# Tuning a minibinder against a pyridoxamine 5'-phosphate oxidase family protein

The target is a bacterial pyridoxamine 5'-phosphate oxidase family protein.

Target sequence: MTEPEQLRHAVQRAIAEGSFCTLATSSAENRPHVVGVLYVAVDGILYVGTTRQSTKARNIAQNRRVAVCIPVAQHPGLPPLCVQFQGTAEICSVQDPRLAALMQAGRLDAIIGHDALAEPGICFLRITPGRRVAAYGIGVPLDELMRDPIHASRSVVLA

Starting binder: SRIRRIRLDFPDDFYFVDMPDGGGSDEENAKLRKKLEALLMIAQFHNMPEPAALVEELLKEVK

The two are predicted to dock like this:
Amino acid sequence: MTEPEQLRHAVQRAIAEGSFCTLATSSAENRPHVVGVLYVAVDGILYVGTTRQSTKARNIAQNRRVAVCIPVAQHPGLPPLCVQFQGTAEICSVQDPRLAALMQAGRLDAIIGHDALAEPGICFLRITPGRRVAAYGIGVPLDELMRDPIHASRSVVLA
Amino acid sequence: SRIRRIRLDFPDDFYFVDMPDGGGSDEENAKLRKKLEALLMIAQFHNMPEPAALVEELLKEVK
């Protein structure tokens, strides 16, 4: 693999293997909100279980634009290594055929317990990352990162 | 084996964690550890020491 392909693969793996992210949403009046959430990625799409009454779900219902930060690693004396992107999100019911197929295949088990689907108002956020993803410290040798941490940002196209 | 279900409540969200008594396969334990580590990060992000401490105790149960 070329170095750009190695970086893209590492970023894709970080998204696929992560379980925690911070999710930024905005109301229709551009009031920002940020929370830490549990997610699962399937084929590059992130899924989050929540309720329709949650602030993030109410925001997404009126403003589909989101941002995500996935922390990857922590080294003493350095900023957290992470993947960050903007994207779009949609609210999906538990009856959405796309979710039903994933649940049947066991692909959403990390974010769903068996009895959670019976809770009133449960829904899923389906988050599609934008084309360009920012990576801090990923794909940078540790010695270079330690010498020059302020230039350790990279950008990846996921298409 | 028996499953102990634990509910964790956060602002705007809740999560269930199923803790097996007998332990699972290596793969099941790895998935459980990964989920608990993410829940610890959520608790820390929200500055909730009681959920964080509970999750830390649950992590000690996972092989």

All structures and binding outcomes described here are computed predictions, not measurements.

## Trial 1

What happens with D12->Y in a binder loop and Y15->L on its second strand?

Result: Predicted affinity decreases sharply. Originally, D12 rests against target S54 and hydrogen-bonds to target T55, while Y15 contacts target L38. The variant cannot be placed reliably on the target, so contacts cannot tell us which replacement matters. The starting design remains the running best.

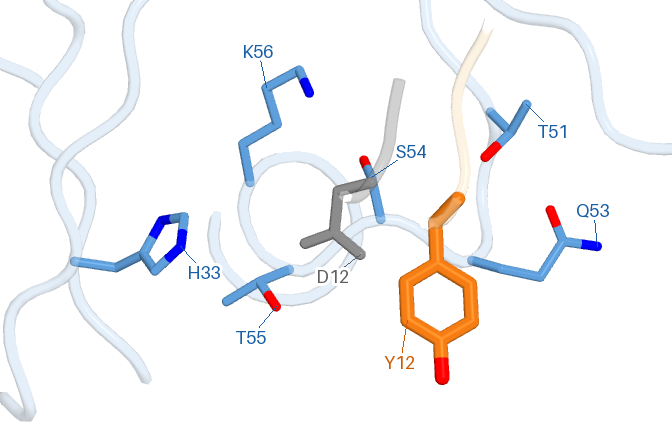
D12->Y near target S54, T55 and K56, with the old side chain gray, the new one orange and target residues blue. Dashes in these pictures mark polar contacts in a single prediction; the text goes by what most predictions agree on, which may be fewer bonds.

## Trial 2

How does H46->F, on the binder's first helix, affect binding?

Result: The variant is predicted to bind worse. Both rings lie against target V35, so the contacts leave the drop unexplained. Histidine's polar nitrogens may suit this spot better than a purely hydrocarbon ring.

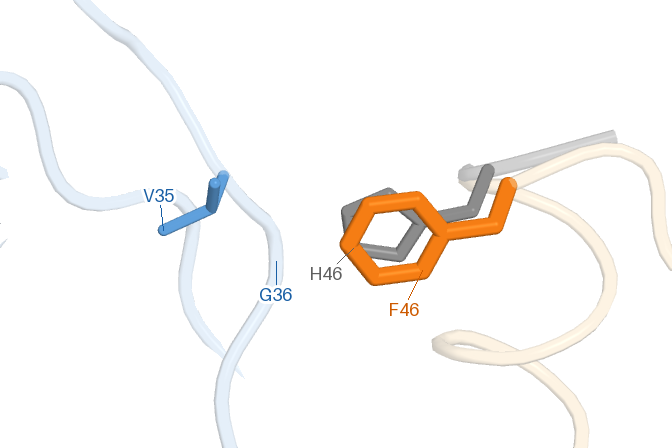
H46->F beside target V35 and G36.

## Trial 3

What does F45->A do on the same helix?

Result: The predicted effect is negative. The phenylalanine ring covers target F20, T22, V34, V35 and G36, whereas alanine makes no lasting contact. Binder H46 also loses touch with target V35. This largely nonpolar patch seems to need more than a methyl group.

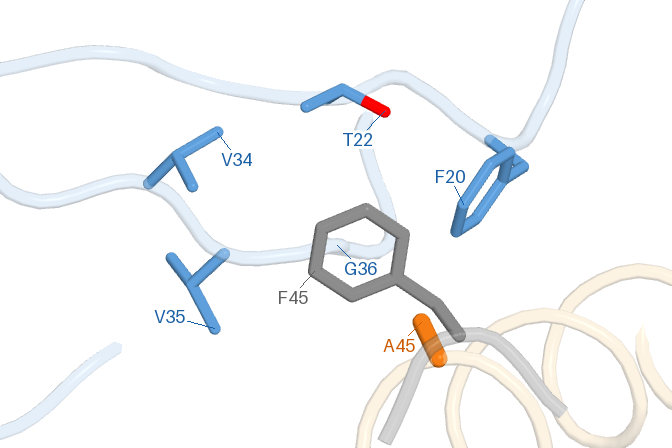
F45->A with target F20, T22, V34, V35 and G36.

## Trial 4

How does the binder's loop respond to D12->L?

Result: This replacement is expected to reduce affinity. Leucine touches target Q53 and S54 and forms a backbone hydrogen bond to target T51, but aspartate's hydrogen bonds to target T55 disappear. That loss apparently outweighs the gains, which include a bond from binder H46 to the backbone of target G36.

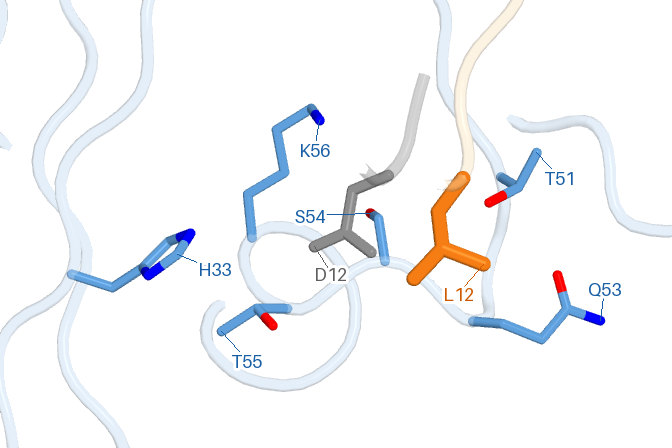
D12->L among target T51, Q53, S54 and T55.

## Trial 5

What follows from I42->F in the binder's helix?

Result: Predicted affinity decreases steeply. Both side chains sit against target F20, G36, V37 and L38, but contacts shift elsewhere. Despite some gains, binder D12 loses its hydrogen bonds to target T55, and binder K35 leaves target L38. The larger ring may force the binder to sit differently.

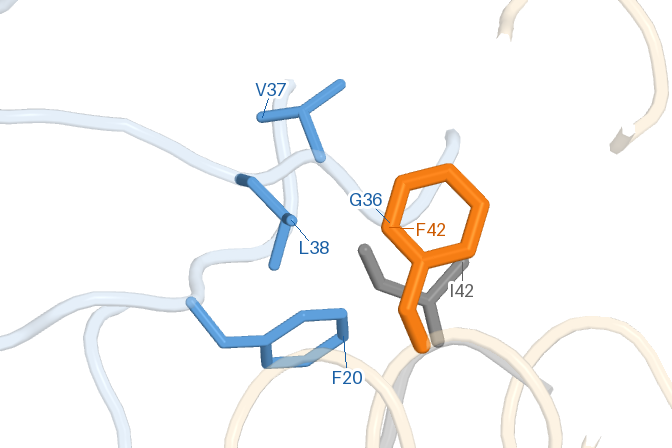
I42->F against target F20, G36, V37 and L38.

## Trial 6

What is the effect of N47->K, in the loop after that helix?

Result: Predicted affinity is about unchanged. Neither residue keeps a contact with the target, which probably explains why the added charge matters little. Binder H46 loses its contact with target V35 at no evident cost. The starting design is still the running best.

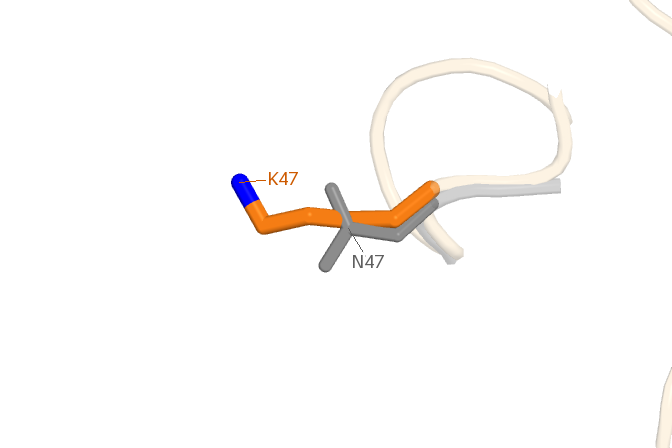
N47->K, with no target residue close enough to show.

## Trial 7

How does the binder fare with D12->T and F45->M together?

Result: It is predicted to bind much worse. Threonine only grazes the target and lacks aspartate's hydrogen bonds to target T55. Methionine reaches target F20 and G36 but misses T22, V34 and V35, which the ring covered. Both losses plausibly contribute, though their shares cannot be separated.

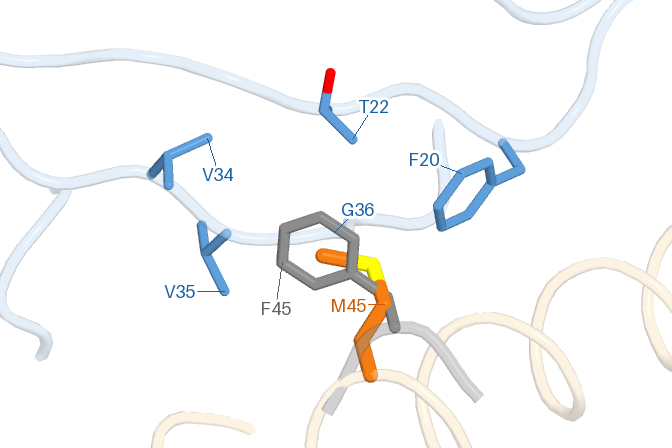
F45->M with target F20, T22, V34, V35 and G36.

## Trial 8

What does M41->Q do in the binder's helix?

Result: Predicted affinity increases. Methionine touches target F20 and P71, while glutamine keeps only F20, so the contacts do not explain the gain. Perhaps a polar tip on a similarly long side chain suits a partly exposed position. The running best now carries Q41.

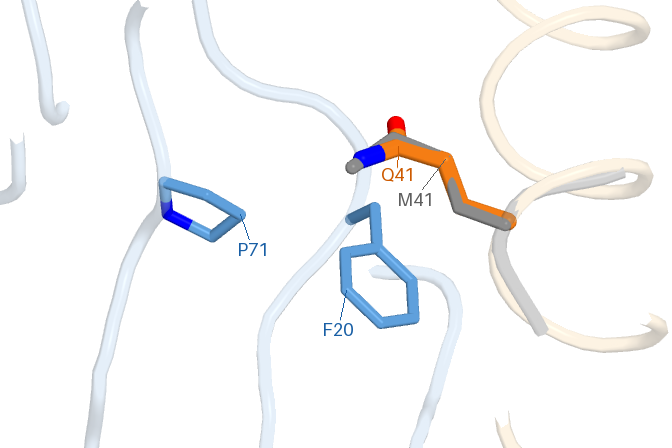
M41->Q beside target F20 and P71.

## Trial 9

What happens when that helix takes both K35->I and Q41->V?

Result: The predicted effect is strongly negative. Lysine lies against target L38 and hydrogen-bonds to the backbone of target A110, whereas isoleucine simply touches A110. Valine still meets target F20, but binder F45 loses target T22, V34 and G36. Both new side chains branch near the backbone, which may fit this helix poorly, but neither can be blamed alone.

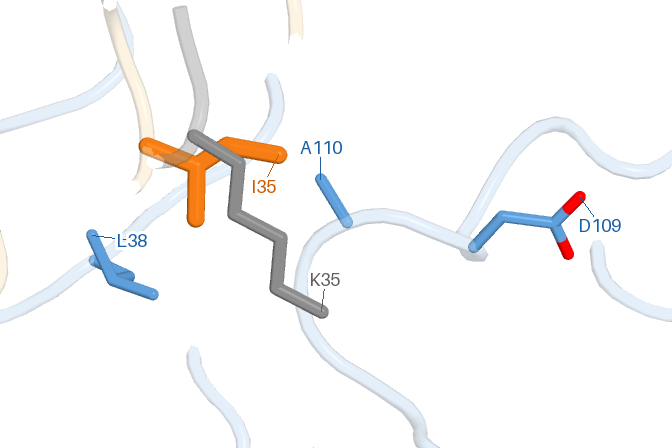
K35->I near target L38, D109 and A110.

## Trial 10

How does A38->L, also in the binder's helix, change things?

Result: It is expected to reduce affinity greatly. Alanine nestles against target S19 and F20, while leucine meets target S19 and L38. Binder K34 and K35 lose their hydrogen bonds to the target backbone at E17 and A110, respectively. Although binder D12 gains contacts, the extra bulk seems to wedge this part of the helix away.

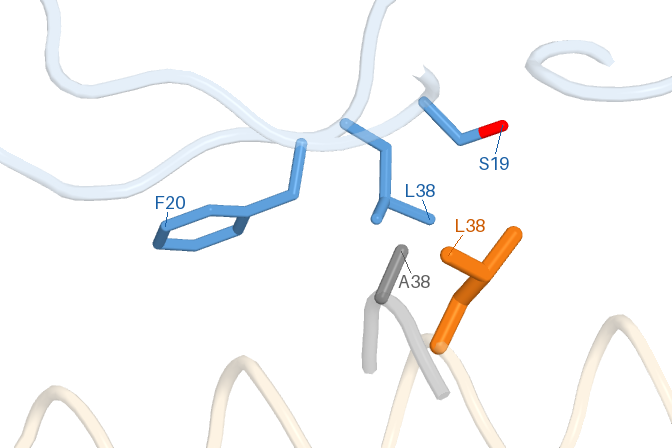
A38->L with target S19, F20 and L38.

## Trial 11

What comes of pairing M19->V on the binder's second strand with A38->G in its helix?

Result: The pair is predicted to bind better. Binder position 19 has no persistent target contact before or after. Glycine only brushes target S19, F20 and L38, where alanine rested on S19 and F20. Binder D12 gains contacts with target H33, T55 and K56, though binder K35 loses its bond to target A110.

Removing the methyl group may let the helix settle more comfortably, but neither replacement is tested alone. Both join Q41 in the running best.

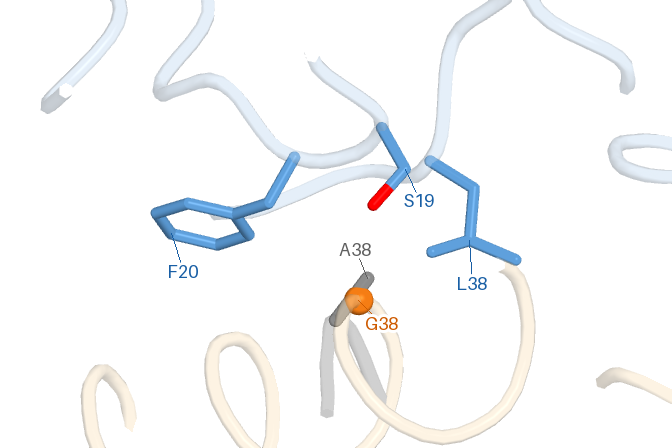
A38->G with target S19, F20 and L38.

## Trial 12

How do D12->N and H46->W work together in the binder?

Result: Predicted affinity decreases markedly. In the running best, D12 hydrogen-bonds to target T55 and K56 and forms a salt bridge, a pairing of opposite charges, with K56. Neutral asparagine merely skims this site. Tryptophan stays on target V35 but lacks the bond that histidine now makes to the backbone of target G36. Either loss could contribute.

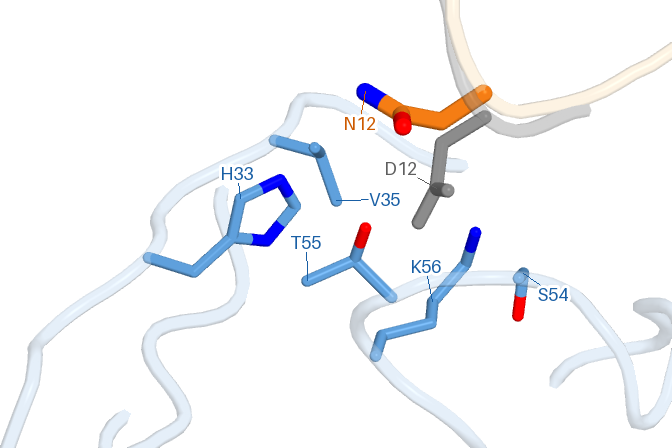
D12->N near target H33, S54, T55 and K56.

## Trial 13

What does F14->R do on the binder's second strand?

Result: The predicted effect is roughly neutral. Phenylalanine leans on target E119. Arginine could in principle pair with that acidic residue, but it forms no stable target contact. The ring's contact therefore seems dispensable. The replacement is not carried forward.

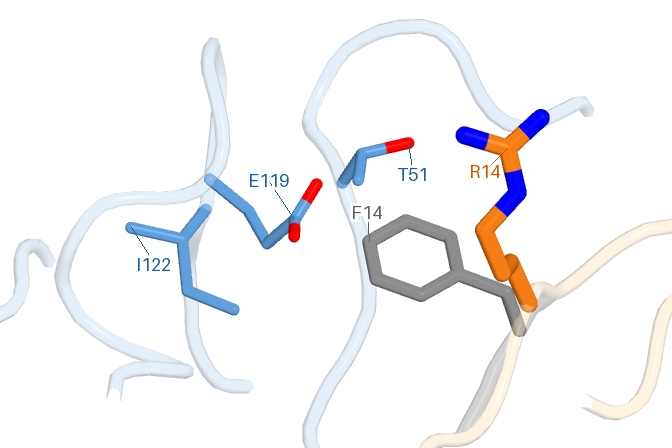
F14->R beside target T51, E119 and I122.

## Trial 14

What happens when the binder takes D12->N by itself?

Result: The variant is predicted to bind far worse. Asparagine makes only glancing contact with target T50, S54 and K56, and aspartate's salt bridge and hydrogen bonds are gone. Binder H46 also loses its bond to target G36. Since the two side chains are nearly the same size, charge and hydrogen-bonding pattern are the likely difference. This replacement alone could account for the drop in trial 12.

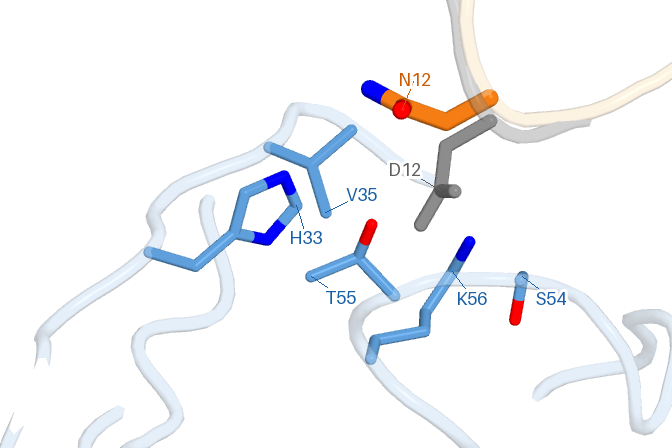
D12->N with target H33, S54, T55 and K56.

## Trial 15

How does D13->E play out on the binder's second strand?

Result: Predicted affinity stays about level. Glutamate keeps the hydrogen bond to target T50 and the salt bridge with target K56, and also rests against T50. The extra length appears to be tolerated without benefit, and the running best keeps D13.

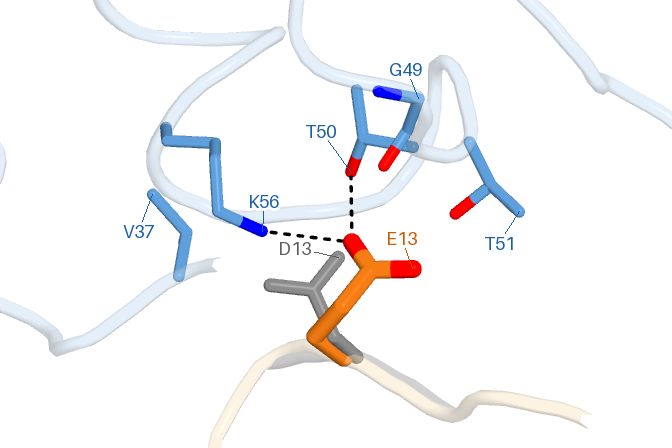
D13->E near target G49, T50 and K56.

## Trial 16

What about D13->N at the same position?

Result: This replacement is expected to enhance affinity. Asparagine gives up the salt bridge with target K56, but keeps the hydrogen bond to target T50, settles against that residue and adds a bond to the backbone of target G49. Its amide can donate a hydrogen bond to a backbone carbonyl, which charged aspartate and glutamate cannot, and this may explain the gain. N13 enters the running best.

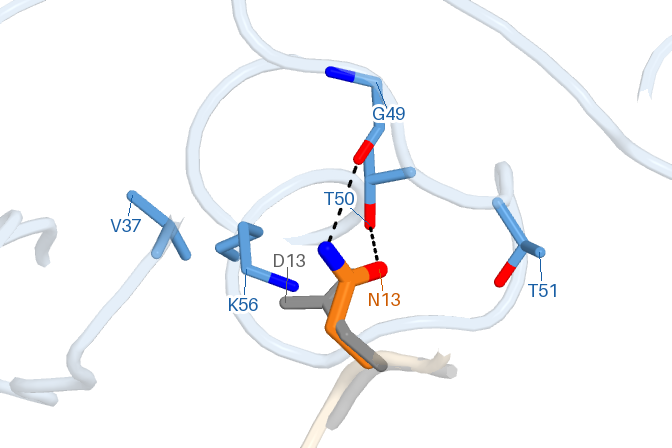
D13->N near target G49, T50 and K56.

## What this target wants from a binder

The best design overall carries D13->N, M19->V, A38->G and M41->Q, and is predicted to bind far better than the starting design.

Final binder: SRIRRIRLDFPDNFYFVDVPDGGGSDEENAKLRKKLEGLLQIAQFHNMPEPAALVEELLKEVK

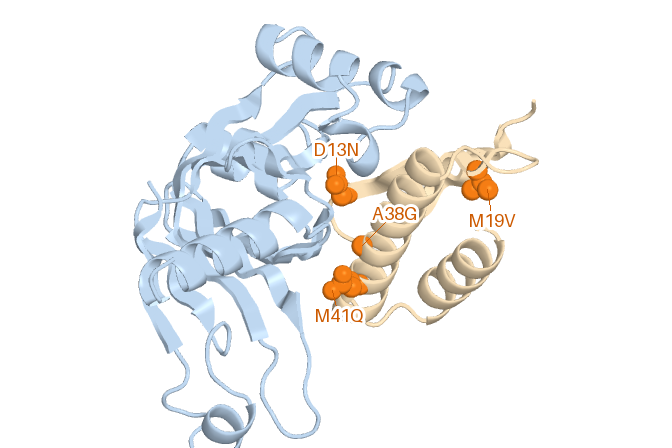
The final complex, with the target pale blue, the binder pale orange and the side chains that differ from the start as orange spheres.

The predictions favor a polar anchor at binder positions 12 and 13. Aspartate at 12 engages target T55 and K56, and every variant that replaces it is predicted to bind worse. Position 13 does best with asparagine, which reaches target G49 and T50. The same acid-to-amide replacement thus has opposite predicted effects at neighboring positions.

On the binder's helix, the predictions favor isoleucine at 42 and phenylalanine at 45, covering the nonpolar surface around target F20 and V35 to L38. Histidine suits position 46, where it can hydrogen-bond to the target backbone, and glutamine is preferred to methionine at 41. Position 38 appears to need a small residue, although glycine's benefit is seen only alongside M19->V. Keeping binder K35 also looks prudent, again on evidence from a paired trial.

The replacements tried at binder positions 14 and 47 make little predicted difference. What the predictions disfavor is extra bulk at 38 or 42, trimming away the ring at 45, a purely hydrocarbon ring at 46, and losing the aspartate at 12.